Target, single-stranded DNA-binding protein: MNNVVLIGRLTKDPELRYIPQSETAVANFTLAVDRPLAKEKTADFIRIVAFGKTAELCERFLVKGRLVGVQGRIQTGSFKAQSGETKYTTEVYADRVEFLEWGDKGGSDNEERKTKPSQMIPEGFQALEDDDDIPF

Starting nanobody: QVQLVESGGGLVQSGDSLRLSCTASGRTFGLILMGWYRQAPGKRRELVADILRNGGTKYADSVKGRFTISRDNTKDTVYLQMNSLKPEDTAVYYCNAFDQRLNEDYWGKGTQVTVSS

Predicted complex (target, then binder):
Amino acid sequence: MNNVVLIGRLTKDPELRYIPQSETAVANFTLAVDRPLAKEKTADFIRIVAFGKTAELCERFLVKGRLVGVQGRIQTGSFKAQSGETKYTTEVYADRVEFLEWGDKGGSDNEERKTKPSQMIPEGFQALEDDDDIPF
Amino acid sequence: QVQLVESGGGLVQSGDSLRLSCTASGRTFGLILMGWYRQAPGKRRELVADILRNGGTKYADSVKGRFTISRDNTKDTVYLQMNSLKPEDTAVYYCNAFDQRLNEDYWGKGTQVTVSS
């Protein structure tokens, strides 16, 4: 059984690309996930990969700072660095992405969120401690 | 497993308005996204507007300010209000819906919109 559920905010806009032969969309982004019990304000930075239509939705509807839920699987990998050293990677392959905030792409979604909080939040997602602790 | 039925297309004059609707039936619970694409003769199909179940919307630049997408989740129906229509909007308009859990994309048969000058 390999299942991960995360709620966090994007550190940058998603990067979208297409696999040449299949034309399958691939979206890459990183979530900042706050540690709820840490004495210091810290976050874990977790790489997310989405495929297909879900990837296109991520690029279309997500921007830096957007709150999102991700359900997926941990995928590990490795590669050789230029130094010859083997480097290991850990990513979450998204099976499902929940869009917890909305607004115009690249605009003032923080301002819109402040003026229209909690509108259209899916029932499975509640206000989180990171809403109170997010520095931005 | 999901069927999409469009309605509301037709022939109108430049500057007129039309309202398209599309109703989904079948296993509709998982449809996170509904939207509209269009295809004019000799061109590829292009996105017009999308709407998420939570109400988030996106529009093609060519229709911003003129078209409005909306969604009634209780009726599994998506609407496209098209105002200030131009001859360039002439196309077959296709309803699209996406089930994220099944990774399945559904398409309607399309409805013709023709805008005469």

The site spanned a helical stretch of the target bearing Lys53, Leu57, Arg60 and Phe61, a strand bearing Arg96, Val97 and Phe99, and the loop residue Trp102. Binder Ile32, Leu33, Leu52 and Phe98 covered its hydrophobic middle, while binder Asp50 and Asp105 paired with target Arg60 and Lys53, respectively.

All structures and changes in binding described here came from computation, not experiment. Each variant was built on the template, meaning the best design up to that point. Numbering runs sequentially along each chain and follows no antibody scheme.

## Variant 1

Leu52Ile, Asn54Tyr and Arg101Gln were together predicted to weaken binding. In CDR2, isoleucine stayed against target Phe61 and Phe99, but tyrosine lost the hydrogen bond to the Phe99 backbone and most contact with target Trp102. That loss may have outweighed removing a CDR3 positive charge from beside target Arg96.

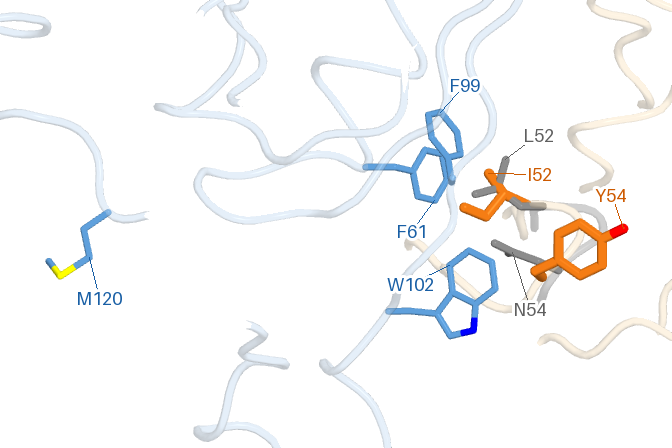
Asn54Tyr and Leu52Ile near target Phe61, Phe99 and Trp102, with old side chains gray, new ones orange and target residues blue. Each close-up shows one of several predicted models, with close polar atoms joined by dashes; the description keeps to bonds found in a majority of the models.

## Variant 2

With Gly55Asn and Phe98Pro, computed binding fell sharply, and no reliable pose emerged. Gly55 had made no steady contact, whereas Phe98 in CDR3 had rested against target Lys53 and Leu57. Proline probably sacrificed that packing and may have distorted the loop.

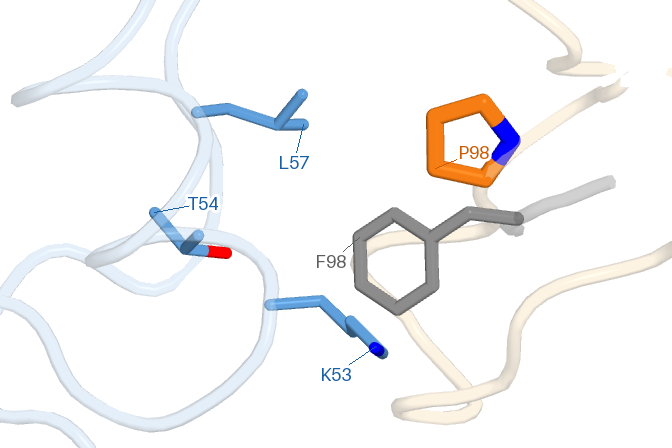
Phe98Pro beside target Lys53, Thr54 and Leu57.

## Variant 3

Asn54Met, Gln100Met and Arg101Ala ranked worse. Met54 reached target Phe61, Met100 met target Thr54, Leu57 and Phe99, and Ala101 made a backbone hydrogen bond with target Arg96. However, the bonds to the target backbone at Val97 and Phe99 disappeared, and the shifted binder lost packing elsewhere. The new hydrophobic contacts apparently did not compensate.

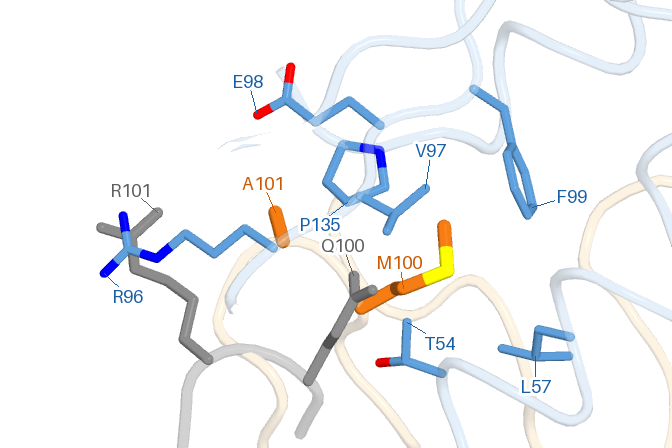
Gln100Met and Arg101Ala near target Thr54, Leu57, Arg96 and Phe99.

## Variant 4

Ile32Gln with Gln100Arg was predicted to be severely damaging, and the binder could not be placed confidently. Glutamine made CDR1's contact with target Phe99 polar. Arginine replaced the hydrogen-bonding partner of target Val97 and may have been repelled by neighboring Arg96.

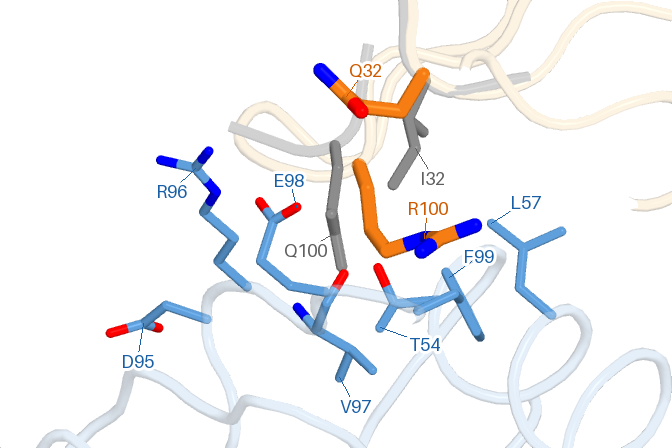
Gln100Arg and Ile32Gln, overlaid on the template's pose, near target Arg96, Val97 and Phe99.

## Variant 5

Asp50Ser and Phe98Asn were computed to be highly unfavorable. No dependable pose remained, plausibly because the binder gave up both the charge that paired with target Arg60 and the ring that covered target Lys53 and Leu57.

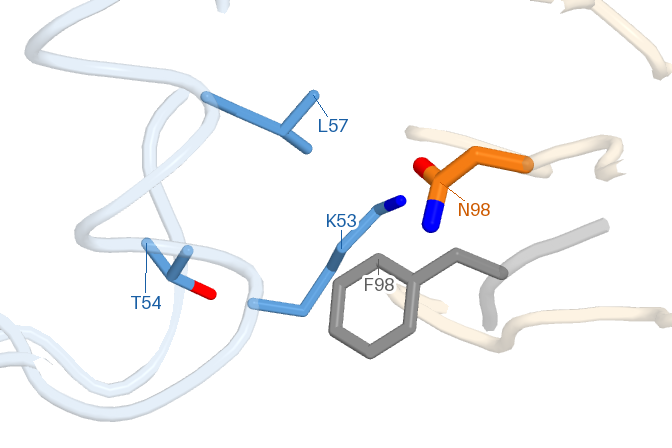
Phe98Asn beside target Lys53, Thr54 and Leu57.

## Variant 6

Asp50Thr plus Leu52Tyr ranked far worse, with an uncertain pose. Threonine could not form the salt bridge to target Arg60, and tyrosine may have been too bulky for leucine's place against target Phe61 and Phe99.

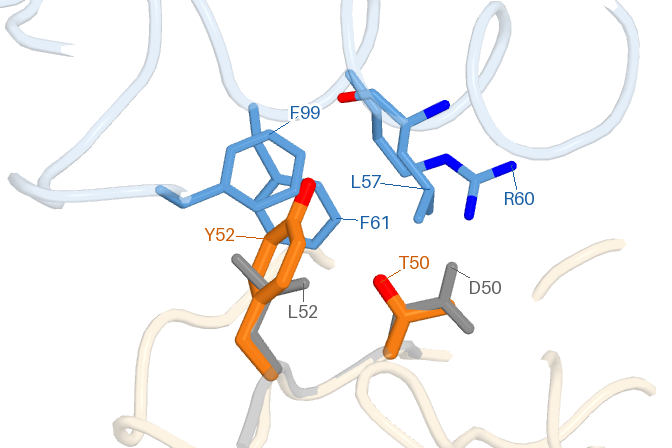
Leu52Tyr and Asp50Thr, overlaid on the template's pose, near target Arg60, Phe61 and Phe99.

## Variant 7

Leu33Val, Asp50Lys and Asn103Gly were predicted to weaken binding greatly, leaving no trustworthy structure. Lysine likely turned attraction to target Arg60 into repulsion. Valine also shortened a side chain touching target Leu57 and Phe61, while Asn103 had only grazed target Lys53.

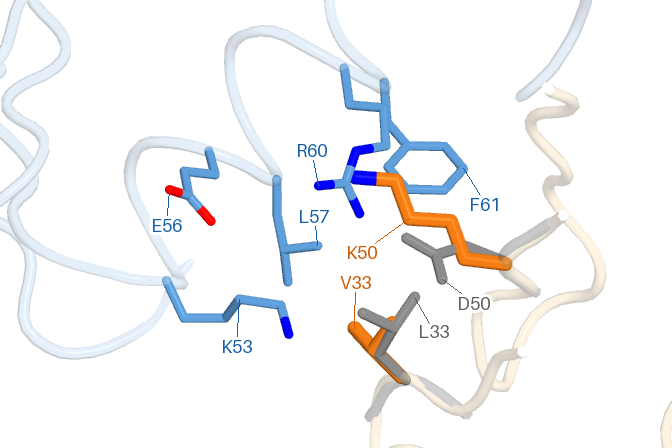
Asp50Lys and Leu33Val, overlaid on the template's pose, near target Leu57, Arg60 and Phe61.

## Variant 8

Under Leu33Ile, Lys58Ile and Gln100Trp, computed binding dropped steeply and the pose was unresolved. The isoleucines reshaped side chains facing the target helix. Tryptophan replaced the amide bonded to the backbone of target Val97, a plausible cost that could not be separated from the others.

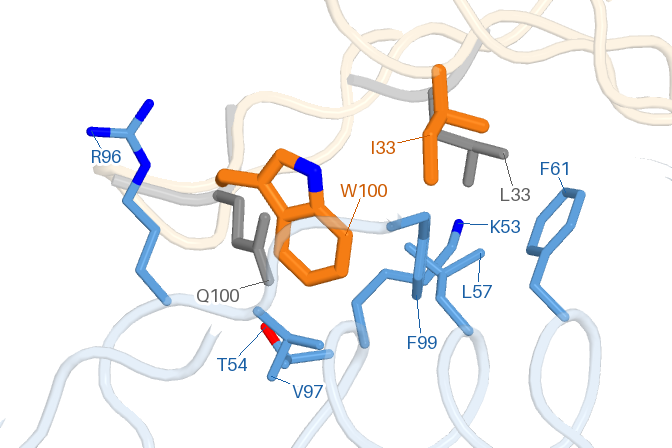
Gln100Trp and Leu33Ile near target Leu57, Phe61, Arg96 and Val97.

## Variant 9

Leu52Tyr with Lys58Gln was predicted to be very damaging and gave no convincing pose. Lys58 had lain against target Arg60 and Phe61. Since binder Asp50 was intact this time, suspicion grew that Tyr52 crowded the interface, although it was never tested alone.

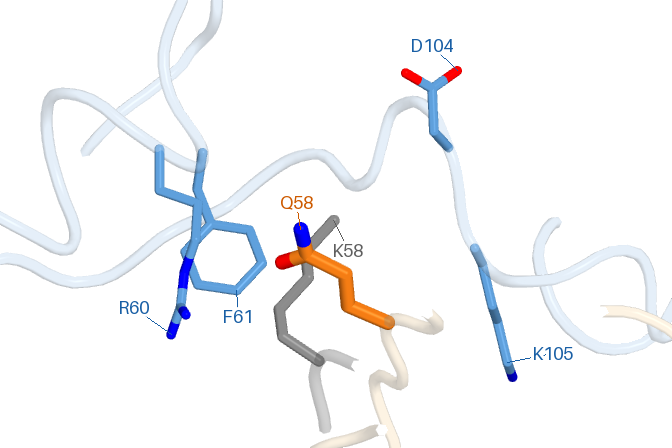
Lys58Gln beside target Arg60 and Phe61.

## Variant 10

Asn54Gly and Gly56Arg ranked much worse, without a settled pose. Glycine removed the side chain bonded to the backbone of target Phe99. Arginine may have been ill suited to a position bordering the rings of target Phe61 and Trp102.

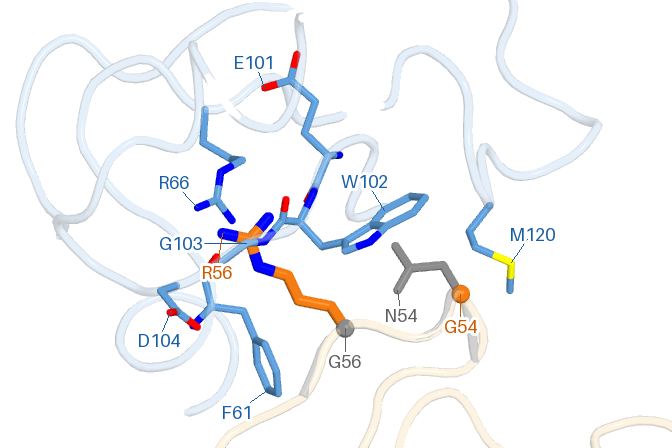
Gly56Arg and Asn54Gly, overlaid on the template's pose, near target Phe61, Arg66 and Trp102.

## Variant 11

Asn54Ala, Gly56Lys and Phe98Tyr were computed to be unfavorable. CDR2 again lost its amide and gained a positive charge, while tyrosine added a hydroxyl to the ring that had faced target Lys53 and Leu57. The pose was too uncertain to show which mattered.

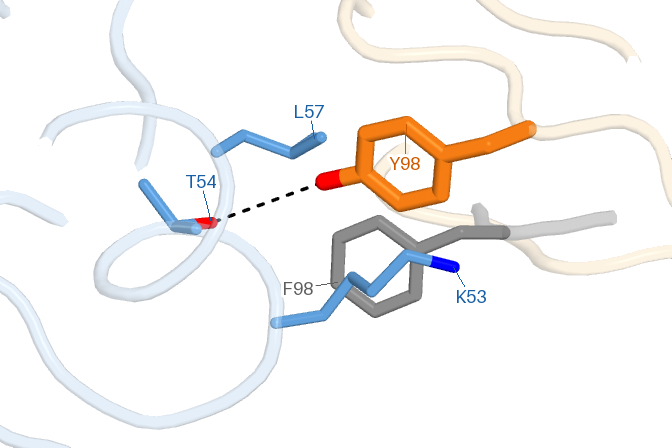
Phe98Tyr beside target Lys53, Thr54 and Leu57.

## Variant 12

Lys58Ala and Asp105Glu were predicted to strengthen binding, and both entered the template. Alanine kept contact with target Arg60 and Phe61, perhaps relieving repulsion from the arginine. The longer glutamate in CDR3 retained the salt bridge to target Lys53 and also lay against it. The pose shifted, and framework Tyr37 gained a hydrogen bond to the same lysine.

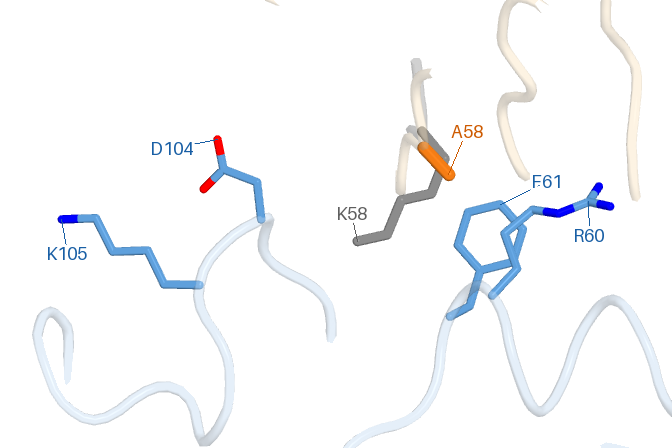
Lys58Ala beside target Arg60 and Phe61.

## Variant 13

With Leu52Ile, Asn54Leu and Arg101Val, computed binding went down. Ile52 preserved the contacts with target Phe61 and Phe99, and Val101 merely brushed target Arg96. Leu54 still met target Trp102 but could not bond to the Phe99 backbone, suggesting that asparagine offered more than its shape.

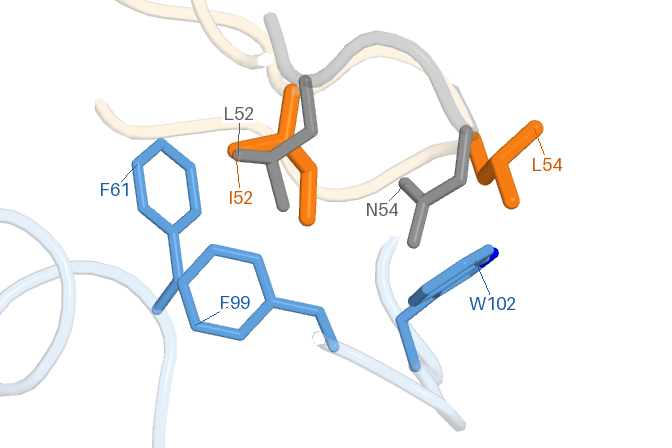
Leu52Ile and Asn54Leu near target Phe61, Phe99 and Trp102.

## Variant 14

Ile32Leu and Asn54Lys were predicted to be tolerated, ranking about level with the template, which was kept. Both positions lost their hold on target Phe99 as the binder moved. Binder Arg53 gained a salt bridge to target Glu98, which may have offset the losses despite a closer approach to target Arg96.

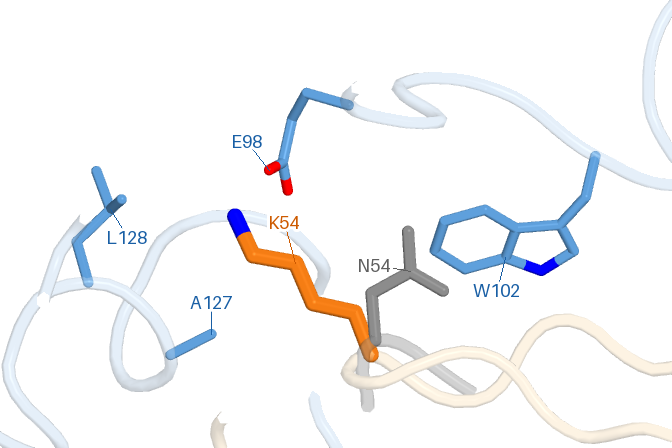
Asn54Lys near target Glu98 and Trp102, with the template overlaid on the new pose.

## Variant 15

Ile32Leu with Gly56Met was computed to be favorable and became the template. Leucine maintained contact with target Phe99, while methionine settled against target Phe61 and Trp102, which glycine had hardly reached. Filling that space with a flexible, nonpolar chain was the likeliest benefit, though the pose also shifted and brought binder Arg101 against target Arg96.

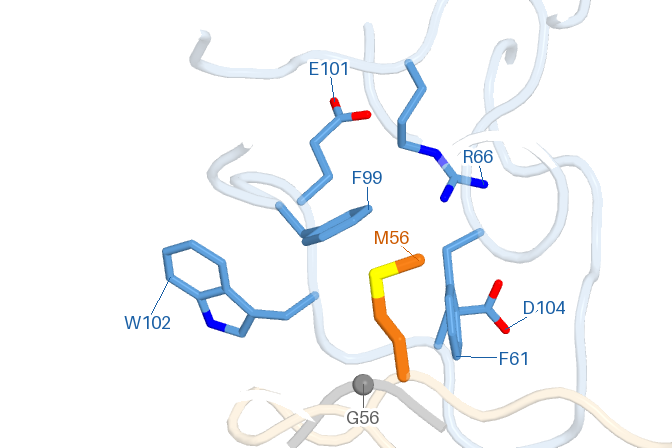
Gly56Met near target Phe61, Phe99 and Trp102.

## Variant 16

Leu33Ala, Thr57Ala and Glu104Arg were predicted to be advantageous, and all were carried forward. Ala33 kept contact with target Leu57 but lost Phe61, Ala57 only skimmed the target, and Arg104 made no steady contact. These contacts did not explain the gain, although the altered pose gave binder Asn54 a backbone hydrogen bond with target Trp102.

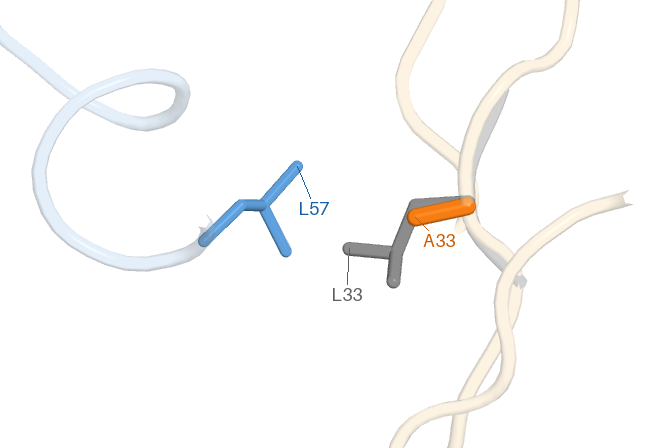
Leu33Ala beside target Leu57, with the previous template overlaid on the new pose.

## Variant 17

Leu52Trp and Gly55Leu ranked far worse. Tryptophan reached target Leu57 as well as Phe61 and Phe99, while Leu55 scarcely met target Trp102. The binder shifted, separating its Leu32 from target Phe99 and its Ala58 from target Arg60. The larger ring may have pried its neighbors away.

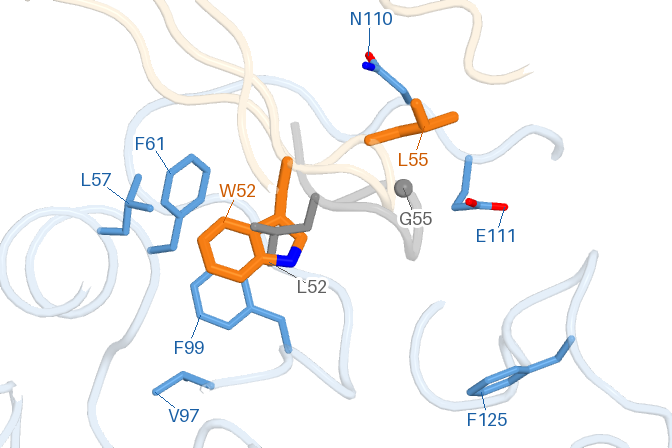
Leu52Trp and Gly55Leu near target Leu57, Phe61 and Phe99.

## The final design

Variant 16 was the best overall: QVQLVESGGGLVQSGDSLRLSCTASGRTFGLLAMGWYRQAPGKRRELVADILRNGMAAYADSVKGRFTISRDNTKDTVYLQMNSLKPEDTAVYYCNAFDQRLNREYWGKGTQVTVSS

It carried Ile32Leu, Leu33Ala, Gly56Met, Thr57Ala, Lys58Ala, Glu104Arg and Asp105Glu. It ranked far better than the starting nanobody, and its interface was predicted with moderate confidence.

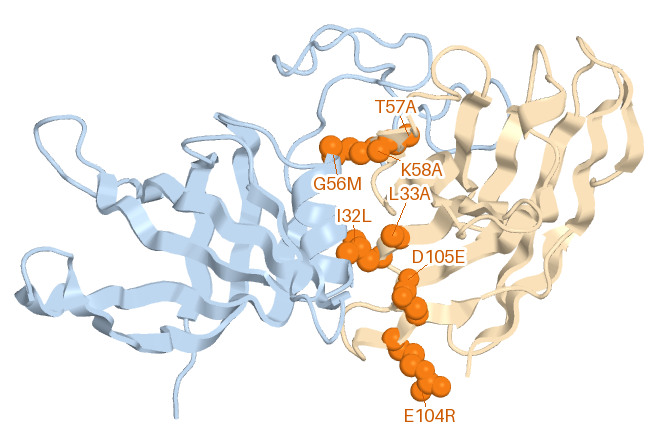
The final complex, with the target pale blue, the binder pale orange and side chains that differ from the start as orange spheres.

## What the target wanted

The predictions favored nonpolar cover for target Leu57, Phe61, Phe99 and Trp102, supplied by binder Leu32, Ala33, Leu52, Met56 and Phe98. They also favored acidic side chains at binder positions 50 and 105, facing target Arg60 and Lys53, with a small neutral residue at binder position 58. Binder Tyr37 and Asn96 added hydrogen bonds to target Lys53, and the amides of binder Asn54 and Gln100 anchored the target backbone at Phe99 and Val97.

Designs ranked worse when they lost binder Asp50, Phe98 or Gln100, put a large aromatic at position 52, or placed a positive charge at 56. Replacing Asn54 was tolerated only when a new salt bridge appeared elsewhere. Because mutations always came in combination, each preference remained an inference. Overall, the predictions favored keeping the polar anchors and adding hydrophobic contact where there was room for it.